The target is a polymer-forming cytoskeletal protein from Cupriavidus.

Target sequence: MSAIPYFSFLQAGFTVHGDIVSDHGLTCVGLVDGNIASTNGLVHIAKGSVVRGNVVGEHVVLDGTVEGEIRARSSVLLNGRVKGRVIYGGTIRLGEGADLEGATLSRAPILEYNETTRTDTAAHAETIS

Starting binder sequence: SKNLQLVKYIEEDKDGNKYKIFDFTFKGELFLRIKKSPKGELEYTHFDDTINTEVIIKGNRAKLSILKLDTGETDSIIFSLN

Predicted starting complex, target first:
Amino acid sequence: MSAIPYFSFLQAGFTVHGDIVSDHGLTCVGLVDGNIASTNGLVHIAKGSVVRGNVVGEHVVLDGTVEGEIRARSSVLLNGRVKGRVIYGGTIRLGEGADLEGATLSRAPILEYNETTRTDTAAHAETIS
Amino acid sequence: SKNLQLVKYIEEDKDGNKYKIFDFTFKGELFLRIKKSPKGELEYTHFDDTINTEVIIKGNRAKLSILKLDTGETDSIIFSLN
Repeated sequence: MSAIPYFSFLQAGFTVHGDIVSDHGLTCVGLVDGNIASTNGLVHIAKGSVVRGNVVGEHVVLDGTVEGEIRARSSVLLNGRVKGRVIYGGTIRLGEGADLEGATLSRAPILEYNETTRTDTAAHAETIS
Repeated sequence: SKNLQLVKYIEEDKDGNKYKIFDFTFKGELFLRIKKSPKGELEYTHFDDTINTEVIIKGNRAKLSILKLDTGETDSIIFSLN
């Protein structure tokens, strides 16, 4: 049975100015001046690709360069360069080619860390500022 | 601190590949294992969700910092990845 891929592709030669939001896997080969966020699947930043912003996903594979944060709910594989913080909920693997000079690798289990419960009374202070 | 400790050792699989293991304990309880392959790949396994970890890498040296969520205790250790 043939499989229909659930991945979107940003090909080489494309430049995106803005954010990319997806609900499935994404392979980025181009340049993104903005953020990438995916709710499901694998976000792959291919070799030669540059993201000048943050990458958020379930699973993140970095072969290119991310200038901002990587936040992965489950797993990260770092083979390329990340300049910012890497935050993950599950596992992380660092390939031999990873360039992590100055990067921070943080594991912070997300137990009920969400804003959907919105029980705070500080919302008043935020609207005044 | 004596509460945060690192034990390094070698594991060999049945094919003869030698992996360097970094076991981190806090008050005697294992919470983080870093497994380094012969090619230099690193795999992190976490055993205690009550401990937040942060690793900063500079060259061949790394600093592990922890925060024990239930007590607020912090600690750190500097170690070599080689």

All structures and outcomes described here are computed by a structural model, and although plausible, none has been verified by measurement.

The first trial swaps Y to R at position 44 of the binder. Y44 sits in the binder's fourth strand, where its backbone hydrogen-bonds to that of target I92 and the residue rests against target I92 and L94. Predicted binding strength for the variant seems lower than for the starting design, which remains the current lead. The model cannot place this variant on the target with confidence, so there are no new contacts to read. A likely reason is that a flexible, charged arginine is a poor substitute for an aromatic ring beside two hydrophobic side chains.

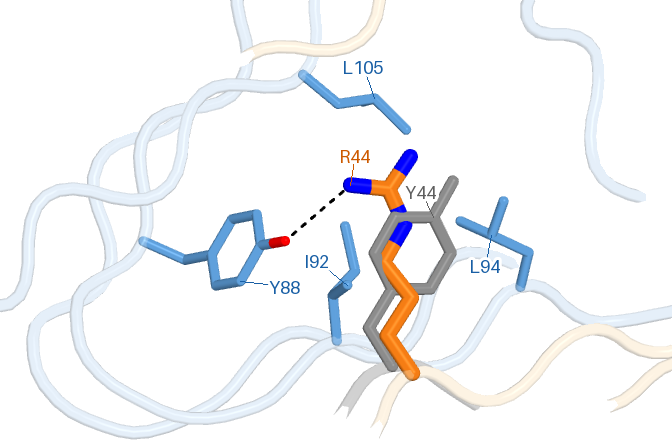
Y to R at binder position 44 near target Y88, I92, L94 and L105, with the old side chain in gray, the new one in orange and target residues in blue. In every panel, a dashed line is a polar contact in that particular model; the text follows the consensus of the predictions, so the two can differ.

Trial 2 swaps D to E at position 75, in the binder's seventh strand, where the aspartate has no lasting contact with the target. With E75, the binder is predicted to bind much as before, and the swap is not kept. The glutamate makes no consistent contact either. Lengthening an acidic side chain away from the interface probably changes little that the target can sense.

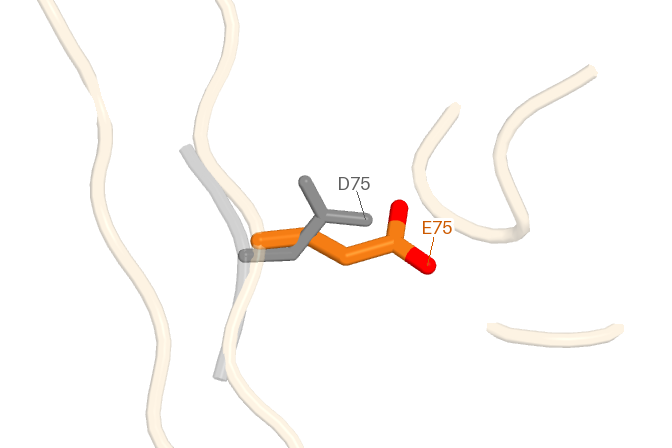
D to E at binder position 75, with no target residue near enough to be drawn.

Trial 3 swaps T to A at position 53, in the binder's fifth strand. T53 forms a backbone hydrogen bond with the backbone of target R107. All told, the A53 variant is predicted to bind more weakly, and the current lead stands. No reliable binding arrangement emerges. Alanine has the same backbone groups for that bond, so the cause may be indirect: threonine branches at its beta carbon and favors an extended strand, while alanine does less to hold that shape.

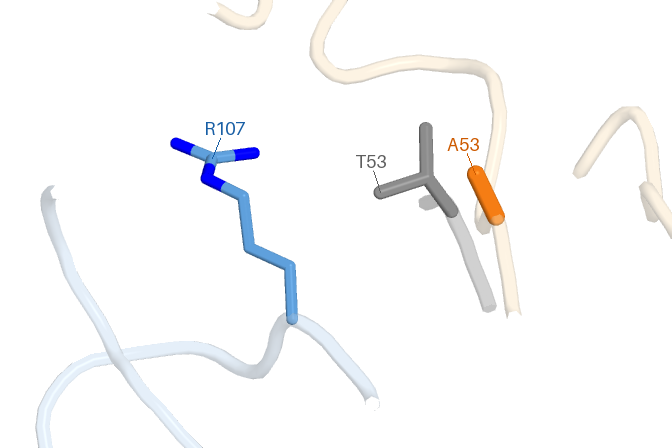
T to A at binder position 53, beside target R107.

Trial 4 combines Y to V at position 44 with T to A at position 53. In the current lead, Y44 pairs with target I92 and touches I92 and L94, while T53 pairs with target R107. Computed binding strength for the double variant seems lower than for the lead, so both swaps are dropped. Its position on the target is uncertain. Valine is hydrophobic but may be too short to cover what the ring covers. Since A53 is unfavorable by itself, however, this trial cannot give a separate verdict on V44.

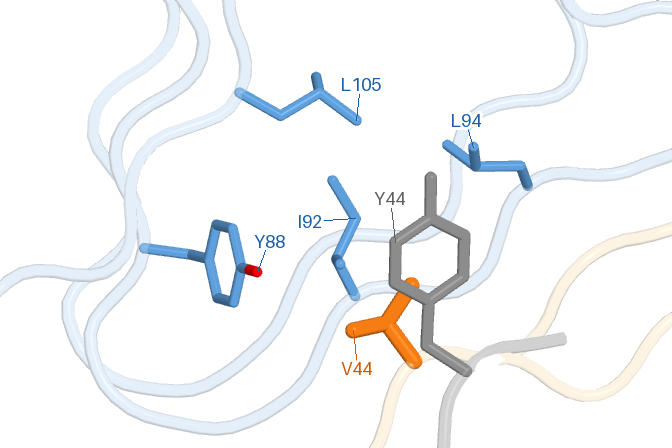
Y to V at binder position 44, with target Y88, I92, L94 and L105.

Trial 5 swaps D to T at position 49, in the loop between the binder's fourth and fifth strands. D49 forms a salt bridge with target R107 and lies against target P109. With T49, the model suggests the binder may well bind less avidly, and the lead is unchanged. The variant finds no convincing placement. Threonine is neutral and cannot replace the charge pairing with R107, which is the likeliest explanation, though it may also suit the loop's shape less well.

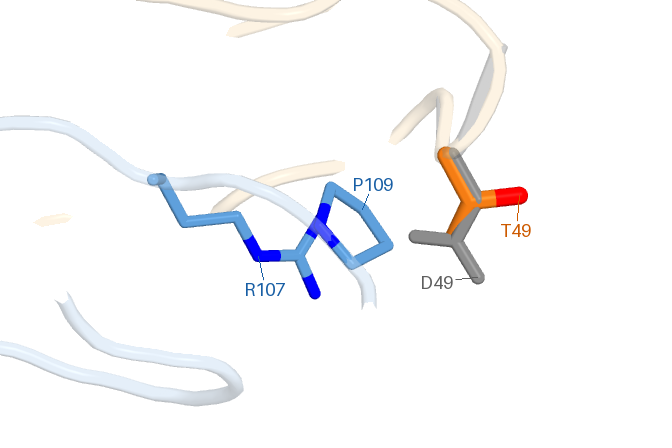
D to T at binder position 49 near target R107 and P109, with the variant superimposed on the earlier design's pose.

Trial 6 makes two swaps, K to R at position 39 and I to M at position 56. K39, in a binder loop, only grazes target E96, and I56, in the fifth strand, leans on target T104. All told, the variant is predicted to bind more strongly, and it becomes the current lead with both swaps. R39 now forms a salt bridge with E96, while M56 keeps the contact with T104. Arginine's long reach and broad charged group may engage the glutamate more readily than lysine does, and flexible methionine may settle well against T104. Neither swap is tested alone, so the gain belongs to the pair.

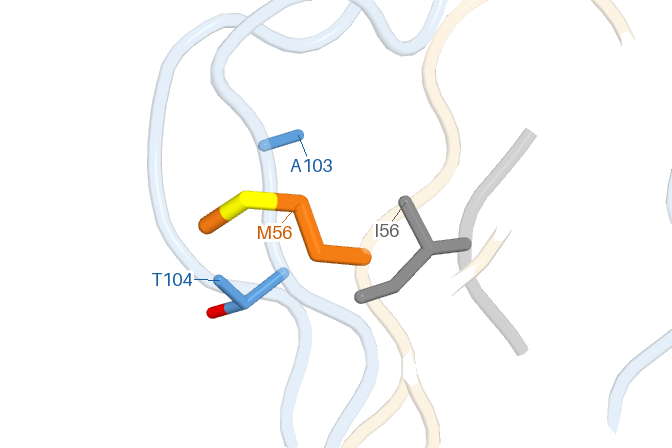
I to M at binder position 56, next to target A103 and T104.

Trial 7 swaps E to M at position 41 and E to F at position 43, both in the binder's fourth strand. E41 touches target G95, and E43 lies along target R93, forming a salt bridge with it in the current lead. Predicted binding strength for this variant seems lower than for the lead, and neither swap is carried forward. The model gives no dependable picture of the complex. Replacing both acids with hydrophobic side chains may suit this charged stretch of the target poorly, but the trial does not show which swap matters.

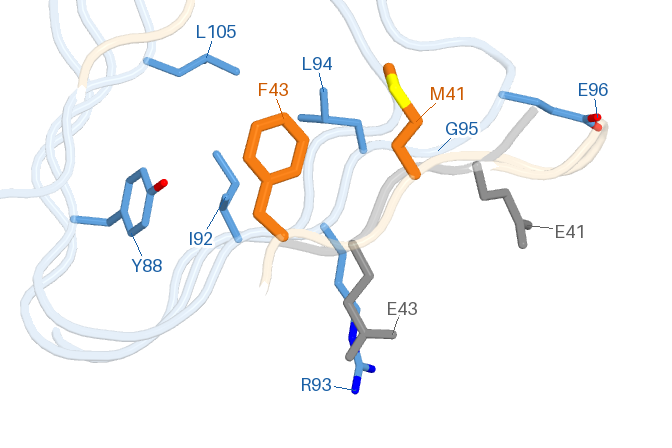
E to M at binder position 41 and E to F at position 43 near target R93, L94, G95 and E96, with the variant overlaid on the earlier design's pose.

Trial 8 swaps H to E at position 46, further along the same strand. H46 hydrogen-bonds to target Y88 and nestles against both Y88 and target R107. With E46, the binder is expected to bind far less avidly, and the swap is rejected. There is no trustworthy pose to inspect. Histidine offers a flat ring together with hydrogen bonding, a useful combination beside a tyrosine and an arginine, and the loss of that ring is a plausible cause.

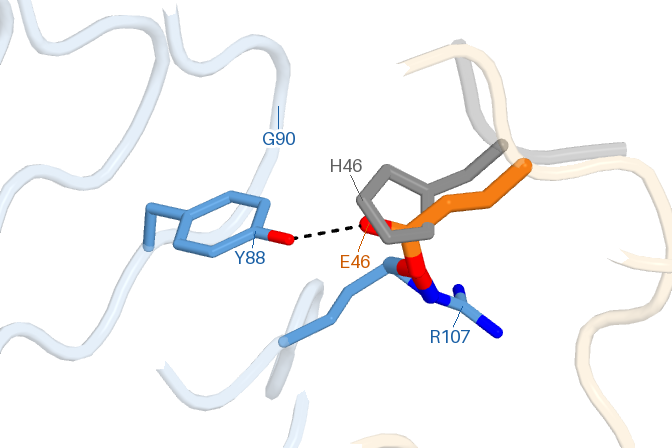
H to E at binder position 46, with target Y88, G90 and R107.

Trial 9 swaps R to H at position 39 and D to E at position 49. Both binder loop residues form salt bridges, R39 with target E96 and D49 with target R107, and D49 also touches target P109. All told, the variant is modelled as binding more weakly, so the lead stays. Where it would sit is unclear. Histidine is shorter than arginine and mostly uncharged, while glutamate keeps aspartate's charge but carries it farther out. Either change could upset a salt bridge, and their effects cannot be separated here.

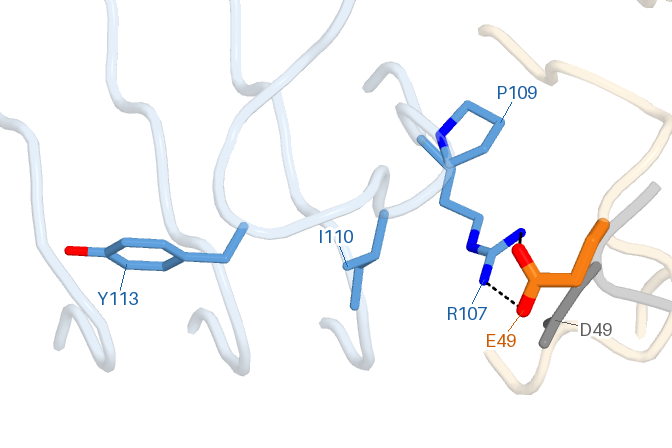
D to E at binder position 49, near target R107, P109, I110 and Y113.

Trial 10 swaps E to Y at position 43 alone, where the binder's glutamate has both close contact and a salt bridge with target R93. Predicted binding strength for the Y43 variant seems about level with the current lead, which is retained. The tyrosine still lies against R93, without the salt bridge, and the binder shifts on the target. The charge pairing therefore looks dispensable, perhaps because a ring can also rest comfortably along an arginine. This hints that position 41 contributes to the loss in trial 7, though phenylalanine at 43 is never tested alone.

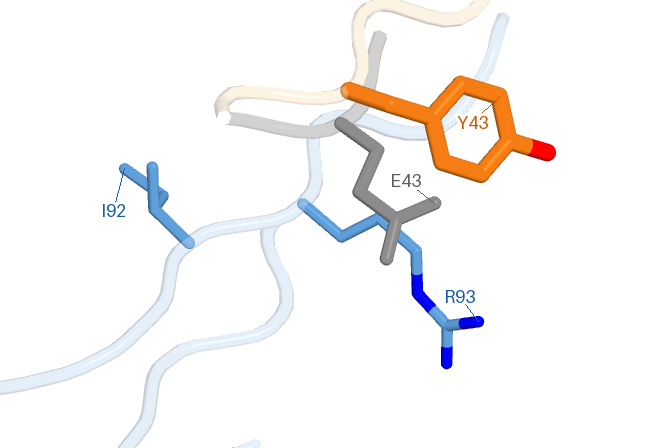
E to Y at binder position 43, beside target I92 and R93.

Trial 11 returns to T to A at position 53, now in the lead carrying R39 and M56. T53 still pairs through its backbone with target R107. With A53, the prediction is that the binder may well bind less avidly, and threonine stays. As in trial 3, the model cannot settle on a placement. The swaps at 39 and 56 apparently do not make up for whatever support threonine gives this strand.

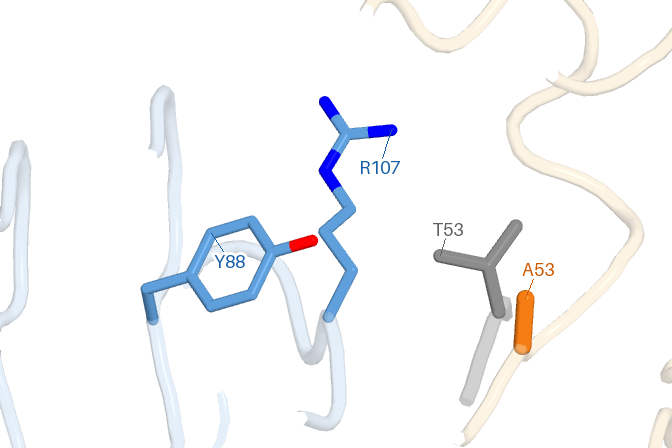
T to A at binder position 53, with target Y88 and R107.

Trial 12 swaps Y to F at position 44, removing only the hydroxyl group. Binder Y44 has its backbone bond to target I92 and its contacts with target I92 and L94. All told, the F44 variant is predicted to bind far more strongly, and it becomes the current lead. Phenylalanine keeps those interactions and also reaches target L105. Elsewhere, the salt bridge between binder E43 and target R93 disappears, another sign that it is not essential. The likely explanation is that this hydrophobic patch suits a wholly nonpolar ring, which avoids the cost of burying a hydroxyl. That also fits the poor showing of arginine here.

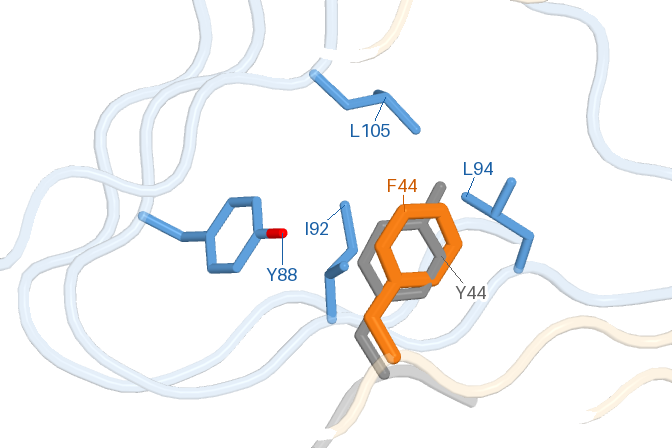
Y to F at binder position 44, among target Y88, I92, L94 and L105.

Trial 13 tests T to A at position 53 with F44 in place. The binder's threonine again has its backbone bond to target R107. Computed binding strength for the variant seems lower than for the current lead, and the swap is not adopted. This time a pose is available: A53 keeps the backbone bond, the binder shifts, and binder E54 gains a salt bridge with target R85 and a hydrogen bond to target S106. These contacts do not explain the loss. A weaker preference for strand shape remains a reasonable inference for every alanine trial at this position.

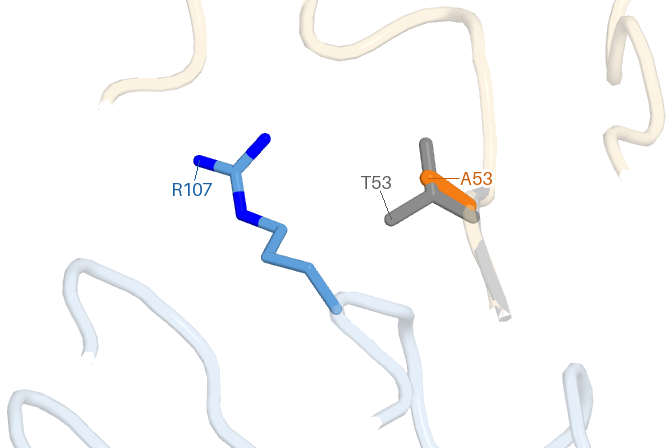
T to A at binder position 53 beside target R107, with the old binder superimposed on the new pose.

Trial 14 swaps V to T at position 55, in the binder's fifth strand. V55 hydrogen-bonds through its backbone to the backbone of target L105. With T55, the binder is predicted to bind more avidly, and this variant becomes the current lead. The backbone bond persists, while binder F44 loses its contact with L105. Threonine has nearly the shape of valine, with a hydroxyl in place of a methyl, so it should preserve the strand while adding polarity. The contacts do not reveal why that helps.

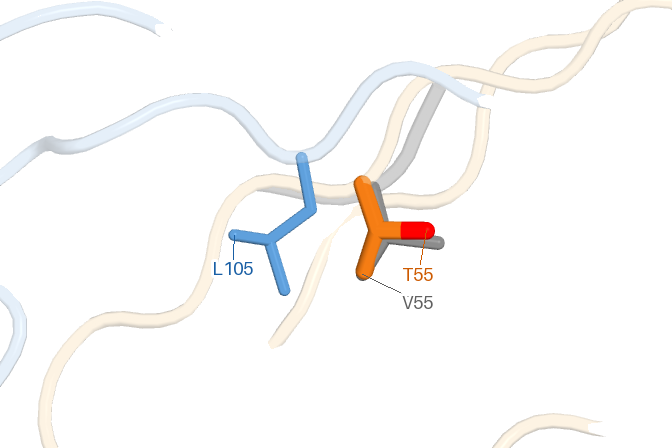
V to T at binder position 55, next to target L105.

Trial 15 revisits H to E at position 46 in the lead that now includes F44 and T55. Binder H46 still hydrogen-bonds to target Y88 and sits against Y88 and target R107. All told, the E46 variant is predicted to bind far more weakly, and histidine is retained. Yet the glutamate keeps those contacts and adds a salt bridge with R107, and binder F44 gains contact with target L94 and L105. The contacts alone cannot account for the result. Glutamate may pay heavily for shedding water in a spot better filled by a ring, and a new salt bridge need not repay that cost.

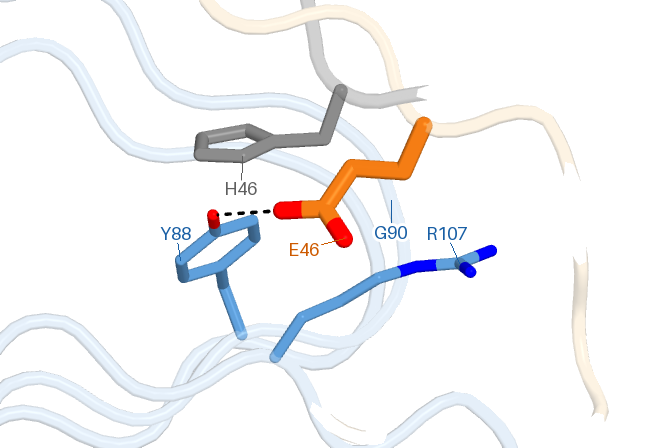
H to E at binder position 46, near target Y88, G90 and R107.

Trial 16 swaps N to G at position 52, in the binder's fifth strand, where the asparagine rests on target A108. Predicted binding strength for the G52 variant seems roughly level with the current lead, and the swap is left out. Glycine gives up the A108 contact and only brushes target R107. The asparagine side chain probably contributes little to the interface.

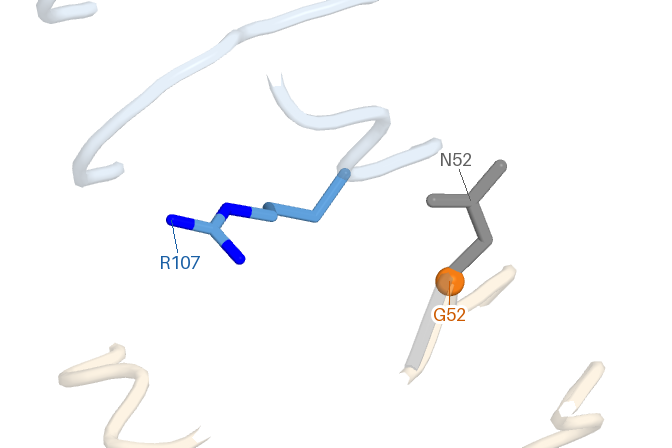
N to G at binder position 52 near target R107, with the old binder overlaid on the new pose.

Trial 17 swaps E to M at position 43. In the current lead, binder E43 touches target R93 without forming a salt bridge. With M43, the model suggests the binder may well bind just as before, so the lead is unchanged. Methionine also lies against R93. Together with the tyrosine result, this suggests that several side chains of reasonable size can serve here, with or without a charge.

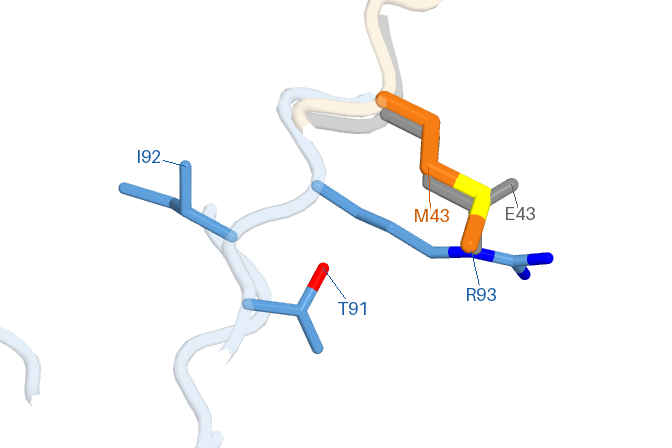
E to M at binder position 43, with target T91, I92 and R93.

The best design overall is the one from trial 14. It carries K to R at position 39, Y to F at position 44, V to T at position 55 and I to M at position 56. It is predicted to bind far more strongly than the starting design, and its interface is modelled with confidence.

Final binder sequence: SKNLQLVKYIEEDKDGNKYKIFDFTFKGELFLRIKKSPRGELEFTHFDDTINTETMIKGNRAKLSILKLDTGETDSIIFSLN

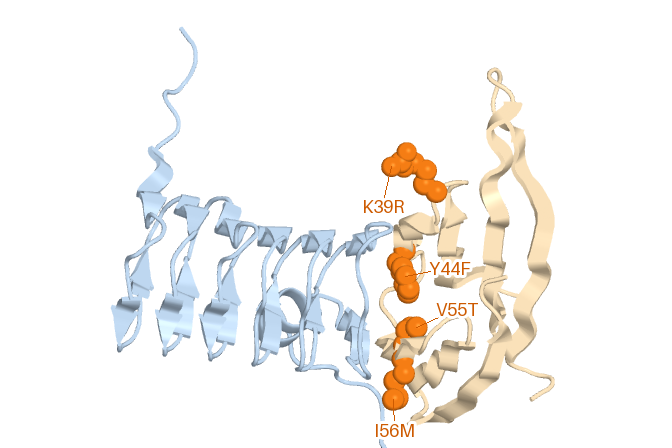
The whole final complex, with the target in pale blue, the binder in pale orange and the side chains that differ from the start as orange spheres.

For this target, the predictions favor a binder that pairs backbone to backbone with two target strands. Binder positions 42 and 44 bond to target L94 and I92, and binder positions 53 and 55 bond to target R107 and L105. Along the first pairing, they favor a nonpolar aromatic ring at 44 against target I92, with phenylalanine well ahead of tyrosine, and a histidine at 46 against target Y88 and R107. Along the second, they favor threonine at both 53 and 55.

In the binder's loops, the predictions favor aspartate at 49 facing target R107. They also favor arginine at 39 facing target E96 together with methionine at 56 on target T104, though only as a pair. Binder positions 43, 52 and 75 tolerate the single swaps tried. The changes to avoid are arginine at 44, glutamate at 46, threonine at 49 and alanine at 53, along with the combinations of M41 with F43 and H39 with E49. An extra salt bridge is not in itself a sign of stronger predicted binding, and the fit of each side chain to its surroundings appears to matter more.